A glutamate on one helix of MraZ, a bacterial transcriptional regulator, stands out at this site, its charged side chain lying among leucines and facing a nanobody's CDR2. Every structure and outcome here is a computational prediction, with no experiment behind it.

Target: MALDPKGRISMPARHRDQLLADCGGRLTLTRHPDGCLLLYPRPKWERKRDELAQMPYSARGLQRLLLGSATDVELDSAGRVLVPATLREDAALQREVSVVGMGEHFELWDPERLRQMEERDLAGGLPDAAAGFSF

Starting nanobody: QVQLQESGGGLVQAGGSLRLSCAVSGITDDGDYMYWYRQAPGKQRELVAIITYYGVTAYADSAKGRFTISRDNTKNTVYLQMDNLKPEDTAVYYCNANSFGDSYWGQGTQVTVSS

Modelled complex:
Amino acid sequence: MALDPKGRISMPARHRDQLLADCGGRLTLTRHPDGCLLLYPRPKWERKRDELAQMPYSARGLQRLLLGSATDVELDSAGRVLVPATLREDAALQREVSVVGMGEHFELWDPERLRQMEERDLAGGLPDAAAGFSF
Amino acid sequence: QVQLQESGGGLVQAGGSLRLSCAVSGITDDGDYMYWYRQAPGKQRELVAIITYYGVTAYADSAKGRFTISRDNTKNTVYLQMDNLKPEDTAVYYCNANSFGDSYWGQGTQVTVSS
């Protein structure tokens, strides 16, 4: 996916209709400690926000990162989301952005950061859970 | 909608090679992992190989050194090159994609390796 000159990124077409139906295109962006951005449907972000509020003292750094970086955004009529300049800088987003679906939310990655993270995740071979997955 | 279609299966002698293809239609995210699974009769489906959009790979121990997963993102196609095939590789091979929490499967292609 590509950022346009205004810093907007198109959401994958297969998800746009569901996002409009489920949350009216209301989304929240925030930072992930691994260096990507998190993009939530607003109701799902609100649940995650409540979970964060219940975490122990050791999670205060994570709380400040996620809650302090949270920015409400909206899906426009063309299926695009504006990524604020500070969040683009934090995640090293330039022209090319990888959009990764995570079930209930998305990750927005600089492609090189994602490739490096994938190399770390798969360095030990197949994950044990994936190797034993049944239908 | 995302659809996956496997091809390239067949009957092969032990020690031979096959190349499976998985044509992906619809939309695949840049972060999508593509998978090959296999299922022998009476056994659980097992993961054989993973490839990311950017070409990072991992393999089951039974496939390492003999199988190579690759992809051509311009054609939305994933391949499994299978070399030095053994009778225990006999199975239905399935292509799988997981995208935004949804899992998509192909119909399967039969690979039969004779002694």
């Amino acid at each position: 996916m590509a950022l346009d000159p205004k810093g907007r990124i198109s959401m994958p077409a297969r998800h746009r209709d569901q996002l409009l139906a489920d949350c009216g295109g209301r989304l929240t962006l925030t930072r992930h400690p691994d260096g990507c951005l998190l993009l939530y449907p607003r109701p799902k972000w609100e649940r995650k926000r409540d979970e964060l509020a219940q975490m122990p003292y050791s999670a205060r750094g994570l709380q400040r990162l996620l809650l302090g970086s949270a920015t409400d955004v909206e899906l426009d009529s063309a299926g695009r989301v504006l990524v604020p300049a500070t969040l683009r800088e934090d995640a090293a987003l330039q022209r090319e952005v990888s959009v990764v679906g995570m079930g209930e939310h998305f990750e927005l990655w600089d492609p090189e950061r994602l490739r490096q993270m994938e190399e770390r995740d798969l360095a030990g071979g197949l994950p044990d859970a994936a190797a034993g997955f049944s239908f | 909608q995302v659809q996956l279609q496997e091809s390239g299966g067949g009957l092969v002698q032990a020690g031979g090679s096959l190349r499976l293809s998985c044509a992906v239609s619809g939309i695949t995210d840049d972060g999508d992992y593509m998978y090959w699974y296999r299922q022998a009769p009476g056994k659980q489906r097992e993961l054989v190989a993973i490839i990311t959009y950017y070409g990072v790979t991992a393999y089951a121990d039974s496939a390492k050194g003999r199988f190579t997963i690759s992809r051509d993102n311009t054609k939305n196609t994933v391949y499994l090159q299978m070399d030095n095939l053994k009778p225990e590789d006999t199975a239905v091979y399935y292509c799988n994609a997981n995208s935004f929490g949804d899992s998509y499967w192909g119909q399967g292609t039969q690979v039969t390796v004779s002694s």

Numbering is sequential along each chain, not an antibody scheme. The glutamate is the target's E118. Binder CDR2 lies along its helix, while CDR1 and CDR3 reach the target's R14. Substitutions are always in the binder, and each trial is compared with the working design, the best so far.

## Trial 1

M34→S, Y54→F and F100→L come first. M34 has no steady contact, Y54 hydrogen-bonds to target S98 and lies against P111, L114 and R115, and F100 meets H15, G101 and F106. Predicted affinity is about unchanged, so the starting design stays. F54 keeps the ring contacts without the hydrogen bond, L100 touches R14, H15 and G101, and binder I27 stops resting on R14.

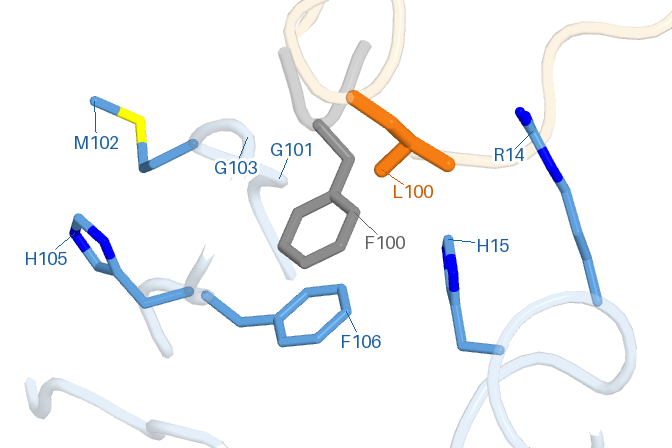
F100→L near target R14, H15 and F106, with the old side chain gray, the new one orange and target residues blue. Only one of the repeated predictions is pictured each time, with dashes for its possible hydrogen bonds; the text counts only contacts that most of the models share.

## Trial 2

T52→M joins F100→L. T52 touches and hydrogen-bonds to target E118, and F100 lies against H15, G101 and F106. The pair ranks far lower, with no reliable pose. Since L100 was tolerated in trial 1, suspicion falls on methionine, which is longer than threonine and lacks its hydroxyl.

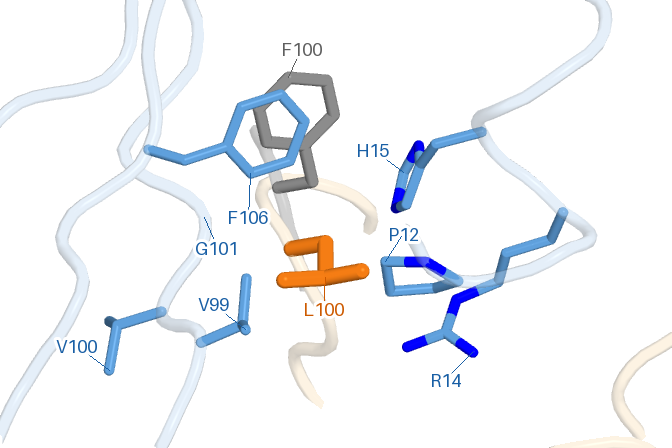
F100→L beside target P12, R14, H15 and F106.

## Trial 3

D29→Q, Y33→H and T52→H alter a salt bridge to target R14 and the contacts of Y33 and T52 with E118. They are predicted to destabilize the complex greatly. The binder cannot be placed with confidence, and either the lost charge or the changes around E118 could be responsible.

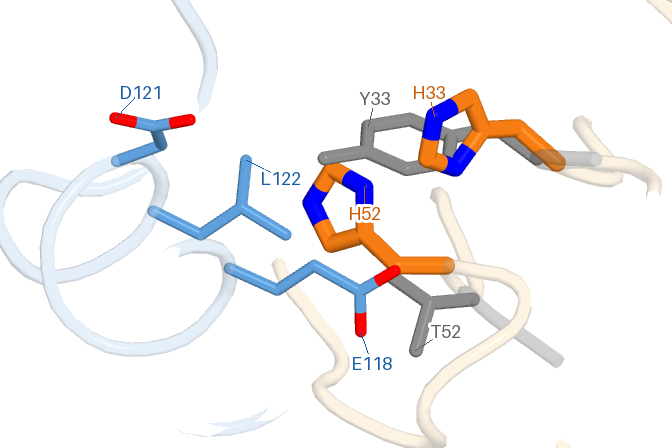
T52→H and Y33→H, overlaid on the earlier pose, near target E118, D121 and L122.

## Trial 4

Next are G31→P, D32→Y and Y54→H. G31 grazes target V99, V100 and L114, D32 grazes R14, and Y54 contacts S98, P111, L114 and R115. Predicted affinity is much lower, and the pose is uncertain. Proline may constrain CDR1, or histidine may be too polar for its patch.

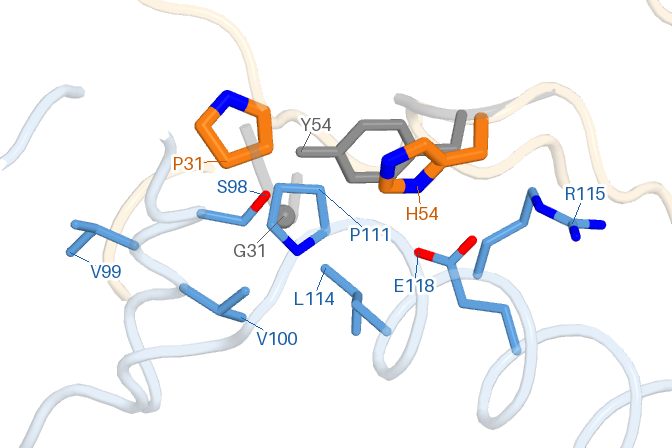
Y54→H and G31→P among target S98, V99, P111 and L114.

## Trial 5

T52→D replaces the hydrogen-bond partner of target E118, and G101→Y replaces a glycine that skims target G103. This is computed to be strongly unfavorable. No dependable pose emerges, though an aspartate would plausibly repel E118, and tyrosine adds considerable bulk to CDR3.

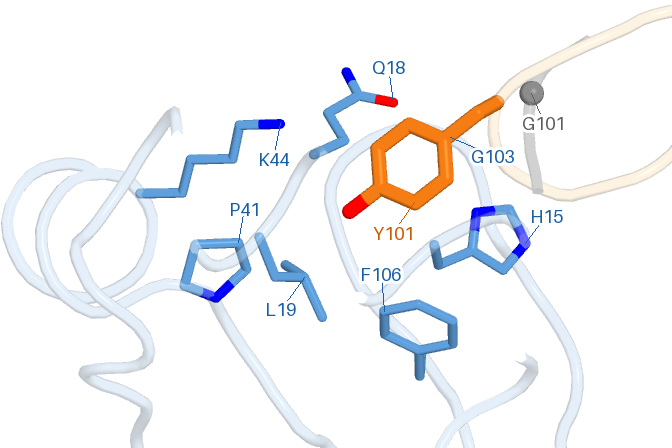
G101→Y, overlaid on the earlier pose, near target H15, G103 and F106.

## Trial 6

I27→R and V56→H change an isoleucine that touches target R14 and hydrogen-bonds to it through the backbone, and a valine resting on E118, E119 and L122. The variant is predicted to bind worse. Its placement is unclear, but arginine beside R14 would bring like charges together.

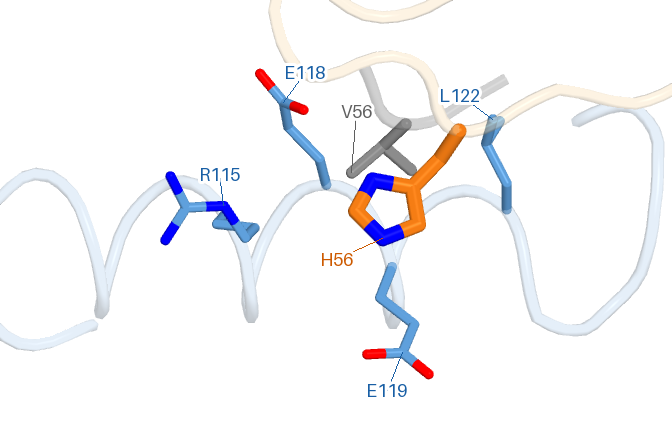
V56→H by target R115, E118, E119 and L122.

## Trial 7

M34→T accompanies Y54→F. M34 makes no lasting contact, while Y54 covers target P111, L114 and R115 and hydrogen-bonds to S98. The pair ranks higher and becomes the working design. F54 keeps the same patch, so the hydroxyl appears dispensable. T34 makes no lasting contact either, so the contacts do not explain the gain.

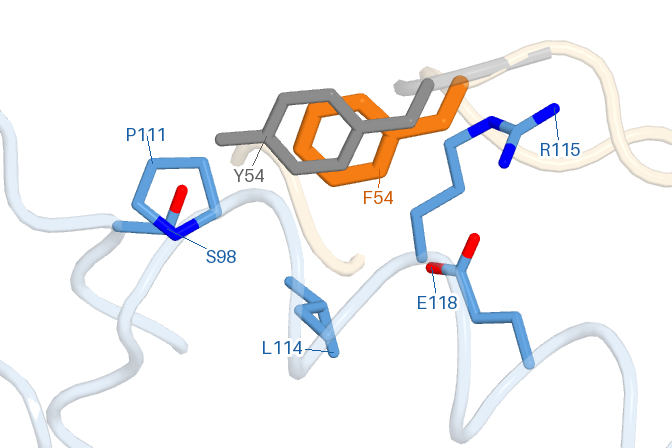
Y54→F against target S98, P111, L114 and R115.

## Trial 8

I27→E, T52→R and V56→L change residues touching target R14, E118 and the E118/E119/L122 patch, respectively. The model predicts far worse binding and finds no convincing pose. Arginine could in principle pair with E118, but may be too long for the space threonine occupies.

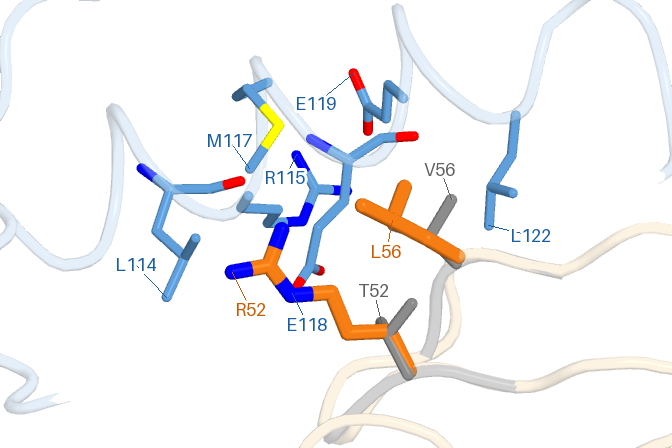
V56→L and T52→R, overlaid on the earlier pose, along target E118, E119 and L122.

## Trial 9

I50→V shortens a side chain on target L126 and P127, and Y59→K replaces one that just brushes L126. The ranking hardly moves, and neither is kept. V50 now meets L122, while K59 still brushes L126. One nonpolar contact seems to stand in for another.

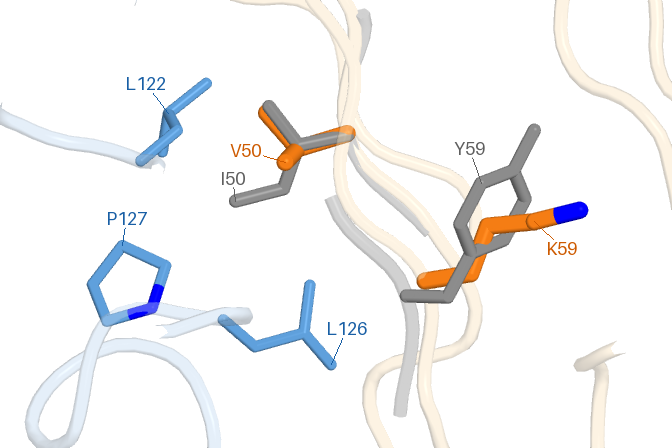
I50→V and Y59→K near target L122, L126 and P127.

## Trial 10

Y33→N removes a ring from target E118, and F54→W enlarges the ring on P111, L114 and R115. Predicted affinity falls sharply, and the pose is unresolved. Tryptophan may be too large, or asparagine too short to reach the helix.

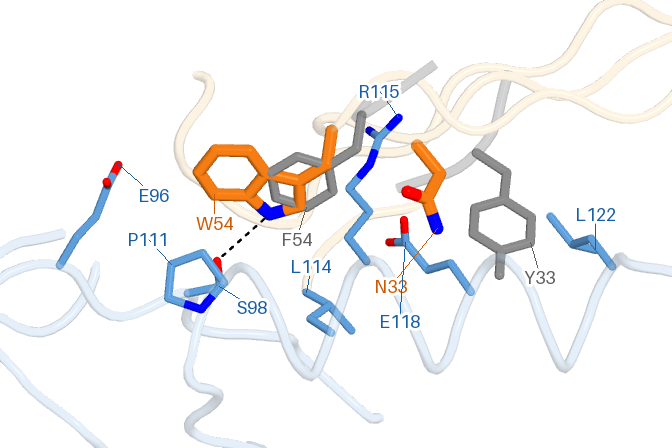
F54→W and Y33→N around target P111, L114, R115 and E118.

## Trial 11

Y33→N now comes with T57→F. Y33 rests on target E118, and T57 only grazes L122. The combination is predicted to be strongly destabilizing, again without a trustworthy pose. Asparagine is shared with trial 10, which makes it a suspect, though it is never tried alone.

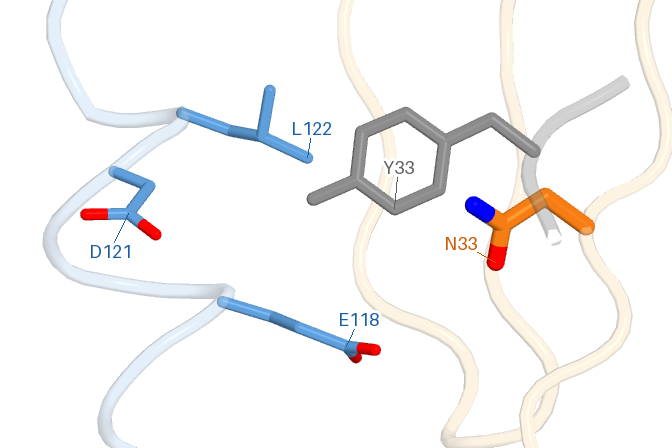
Y33→N near target E118, D121 and L122.

## Trial 12

F54→S takes the ring off target P111, L114 and R115, and T57→V alters a marginal contact with L122. The variant ranks lower. S54 hydrogen-bonds to E118 and makes a backbone hydrogen bond with R115, while V57 stays marginal. The new bonds apparently fail to repay the lost nonpolar packing.

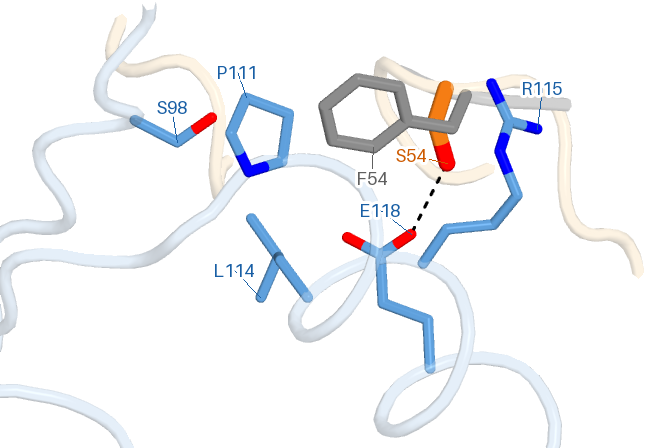
F54→S among target P111, L114, R115 and E118.

## Trial 13

D30→T, Y33→R and F100→L are combined. D30 hydrogen-bonds to target S98, Y33 leans on E118, and F100 contacts H15, G101, G103 and F106. They are predicted to stabilize the complex, and all are carried forward.

The pose shifts. T30 keeps the S98 bond, R33 only skims E118, and L100 settles against M1, P12 and V99, with a backbone hydrogen bond to H15. Binder I27 and D29 let go of R14, D29 trades the backbone of target G101 for those of M1 and V99, and binder Q44 hydrogen-bonds to S134. The gain may belong to the rearrangement as a whole.

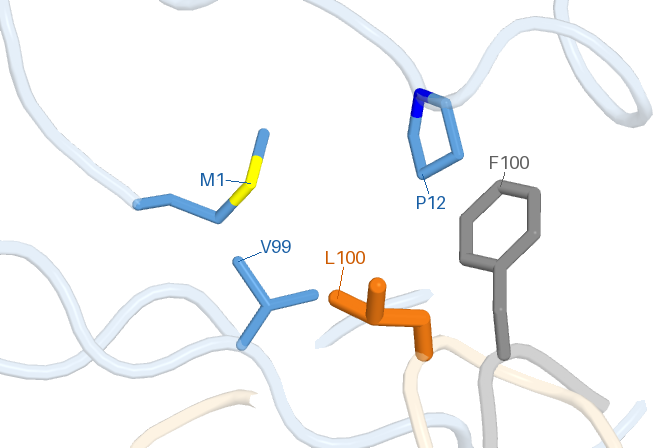
F100→L near target M1, P12 and V99, with the old binder overlaid on the new pose.

## Trial 14

Here the substitutions are D29→Y, R33→K and T52→K. D29 bonds to the target backbone at M1 and V99, R33 skims E118, and T52 hydrogen-bonds to it. The result ranks far lower. The binder sits differently, with Y29 on G61 and L65, K33 forming salt bridges to D34 and D121, and K52 without a stable partner. These contacts seem a poor exchange for the original arrangement.

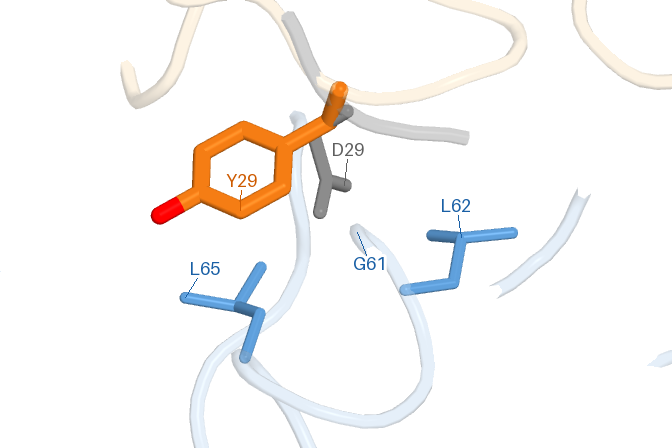
D29→Y near target G61, L62 and L65, with the old binder overlaid on the new pose.

## Trial 15

F54→Y restores a hydroxyl over target P111, L114 and R115, and V56→I adds a carbon over E118, E119 and L122. The pair is computed to be highly unfavorable. I56 keeps valine's partners, but Y54 loses L114, and binder D102 loses its hydrogen bond to H15. Crowding is possible, though these modest changes hardly explain so large a drop.

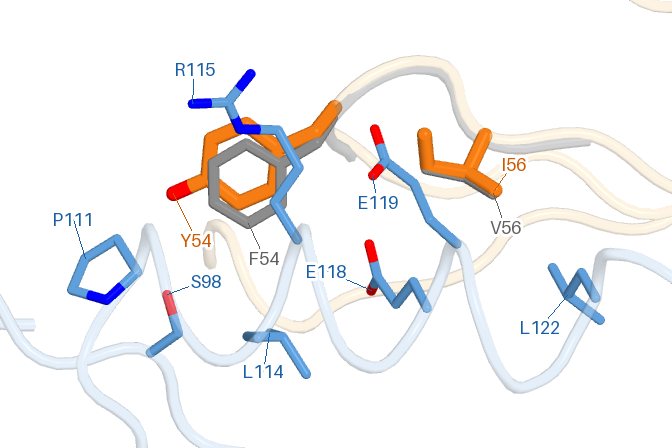
F54→Y and V56→I along target P111, L114, R115, E118 and L122.

## Trial 16

D32→N, Y59→L and Y104→F involve peripheral residues: Y59 brushes target L126, and the others have no steady contact. Predicted affinity is higher, making this the working design.

N32 and L59 add no contacts, but F104 lies against R14. Binder S99 gains hydrogen bonds to R14, and R33 forms a salt bridge with D121, while D29 loses its bonds to M1 and V99 and L100 leaves M1. A better grip on R14 and D121 may explain the gain, though no single substitution can be credited.

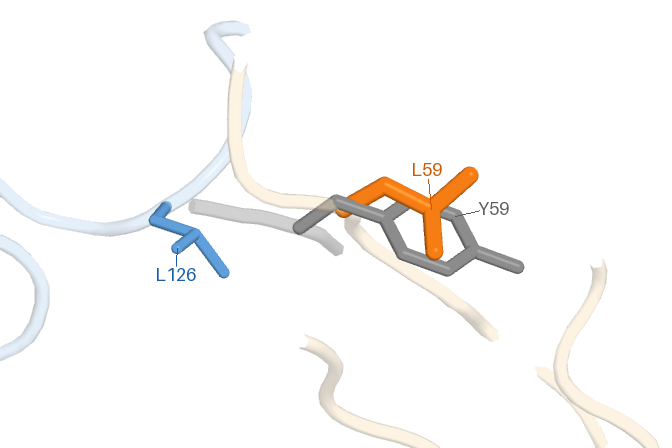
Y59→L beside target L126.

## Trial 17

F54→L, V56→S and F104→I change the residues on the target's P111/L114/R115 patch, its E118/E119/L122 patch and R14, respectively. The variant is predicted to bind much worse, and its pose is indeterminate. Losing both rings and valine's nonpolar surface probably removes too much packing.

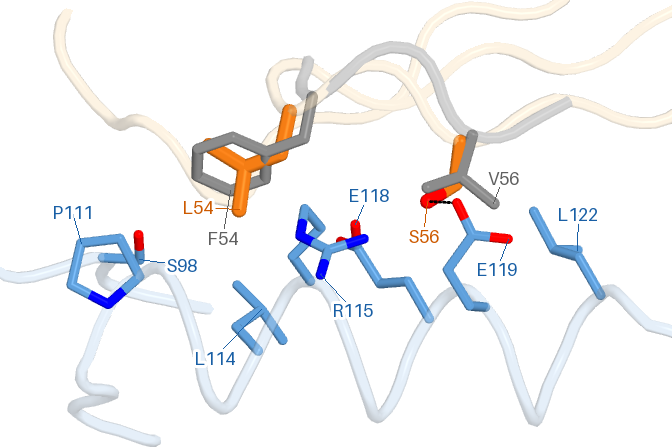
F54→L and V56→S along target P111, L114, R115, E118 and L122.

## What the target wants

The best design comes from trial 16. It carries D30→T, D32→N, Y33→R, M34→T, Y54→F, Y59→L, F100→L and Y104→F, ranks far higher than the start, and has a confidently modelled interface.

Final nanobody: QVQLQESGGGLVQAGGSLRLSCAVSGITDTGNRTYWYRQAPGKQRELVAIITYFGVTALADSAKGRFTISRDNTKNTVYLQMDNLKPEDTAVYYCNANSLGDSFWGQGTQVTVSS

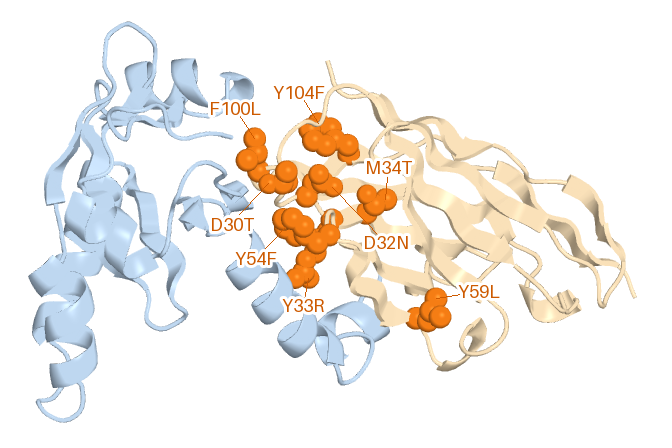
The final complex, with the target pale blue, the binder pale orange and side chains that differ from the start as orange spheres.

Along the target helix, the predictions favor a compact CDR2: T52 offering a hydroxyl to E118, F54 covering P111, L114 and R115, and V56 lying over E118, E119 and L122. Binder L47, I50 and A58 cover the nonpolar stretch around L126, and framework Y37 and W105 meet F135.

They also favor R33 opposite target D121 and T30 bonding to S98. In CDR3, S99, D102 and F104 surround R14 with hydrogen bonds, a negative charge and an aromatic ring, while L100 fits against P12, H15 and V99.

The changes to avoid are larger or charged residues at binder position 52, replacements for V56, asparagine at 33, and smaller, more polar or bulkier residues in place of F54. All appear only in lower-ranked variants, but always alongside other substitutions, so each individual preference remains an inference.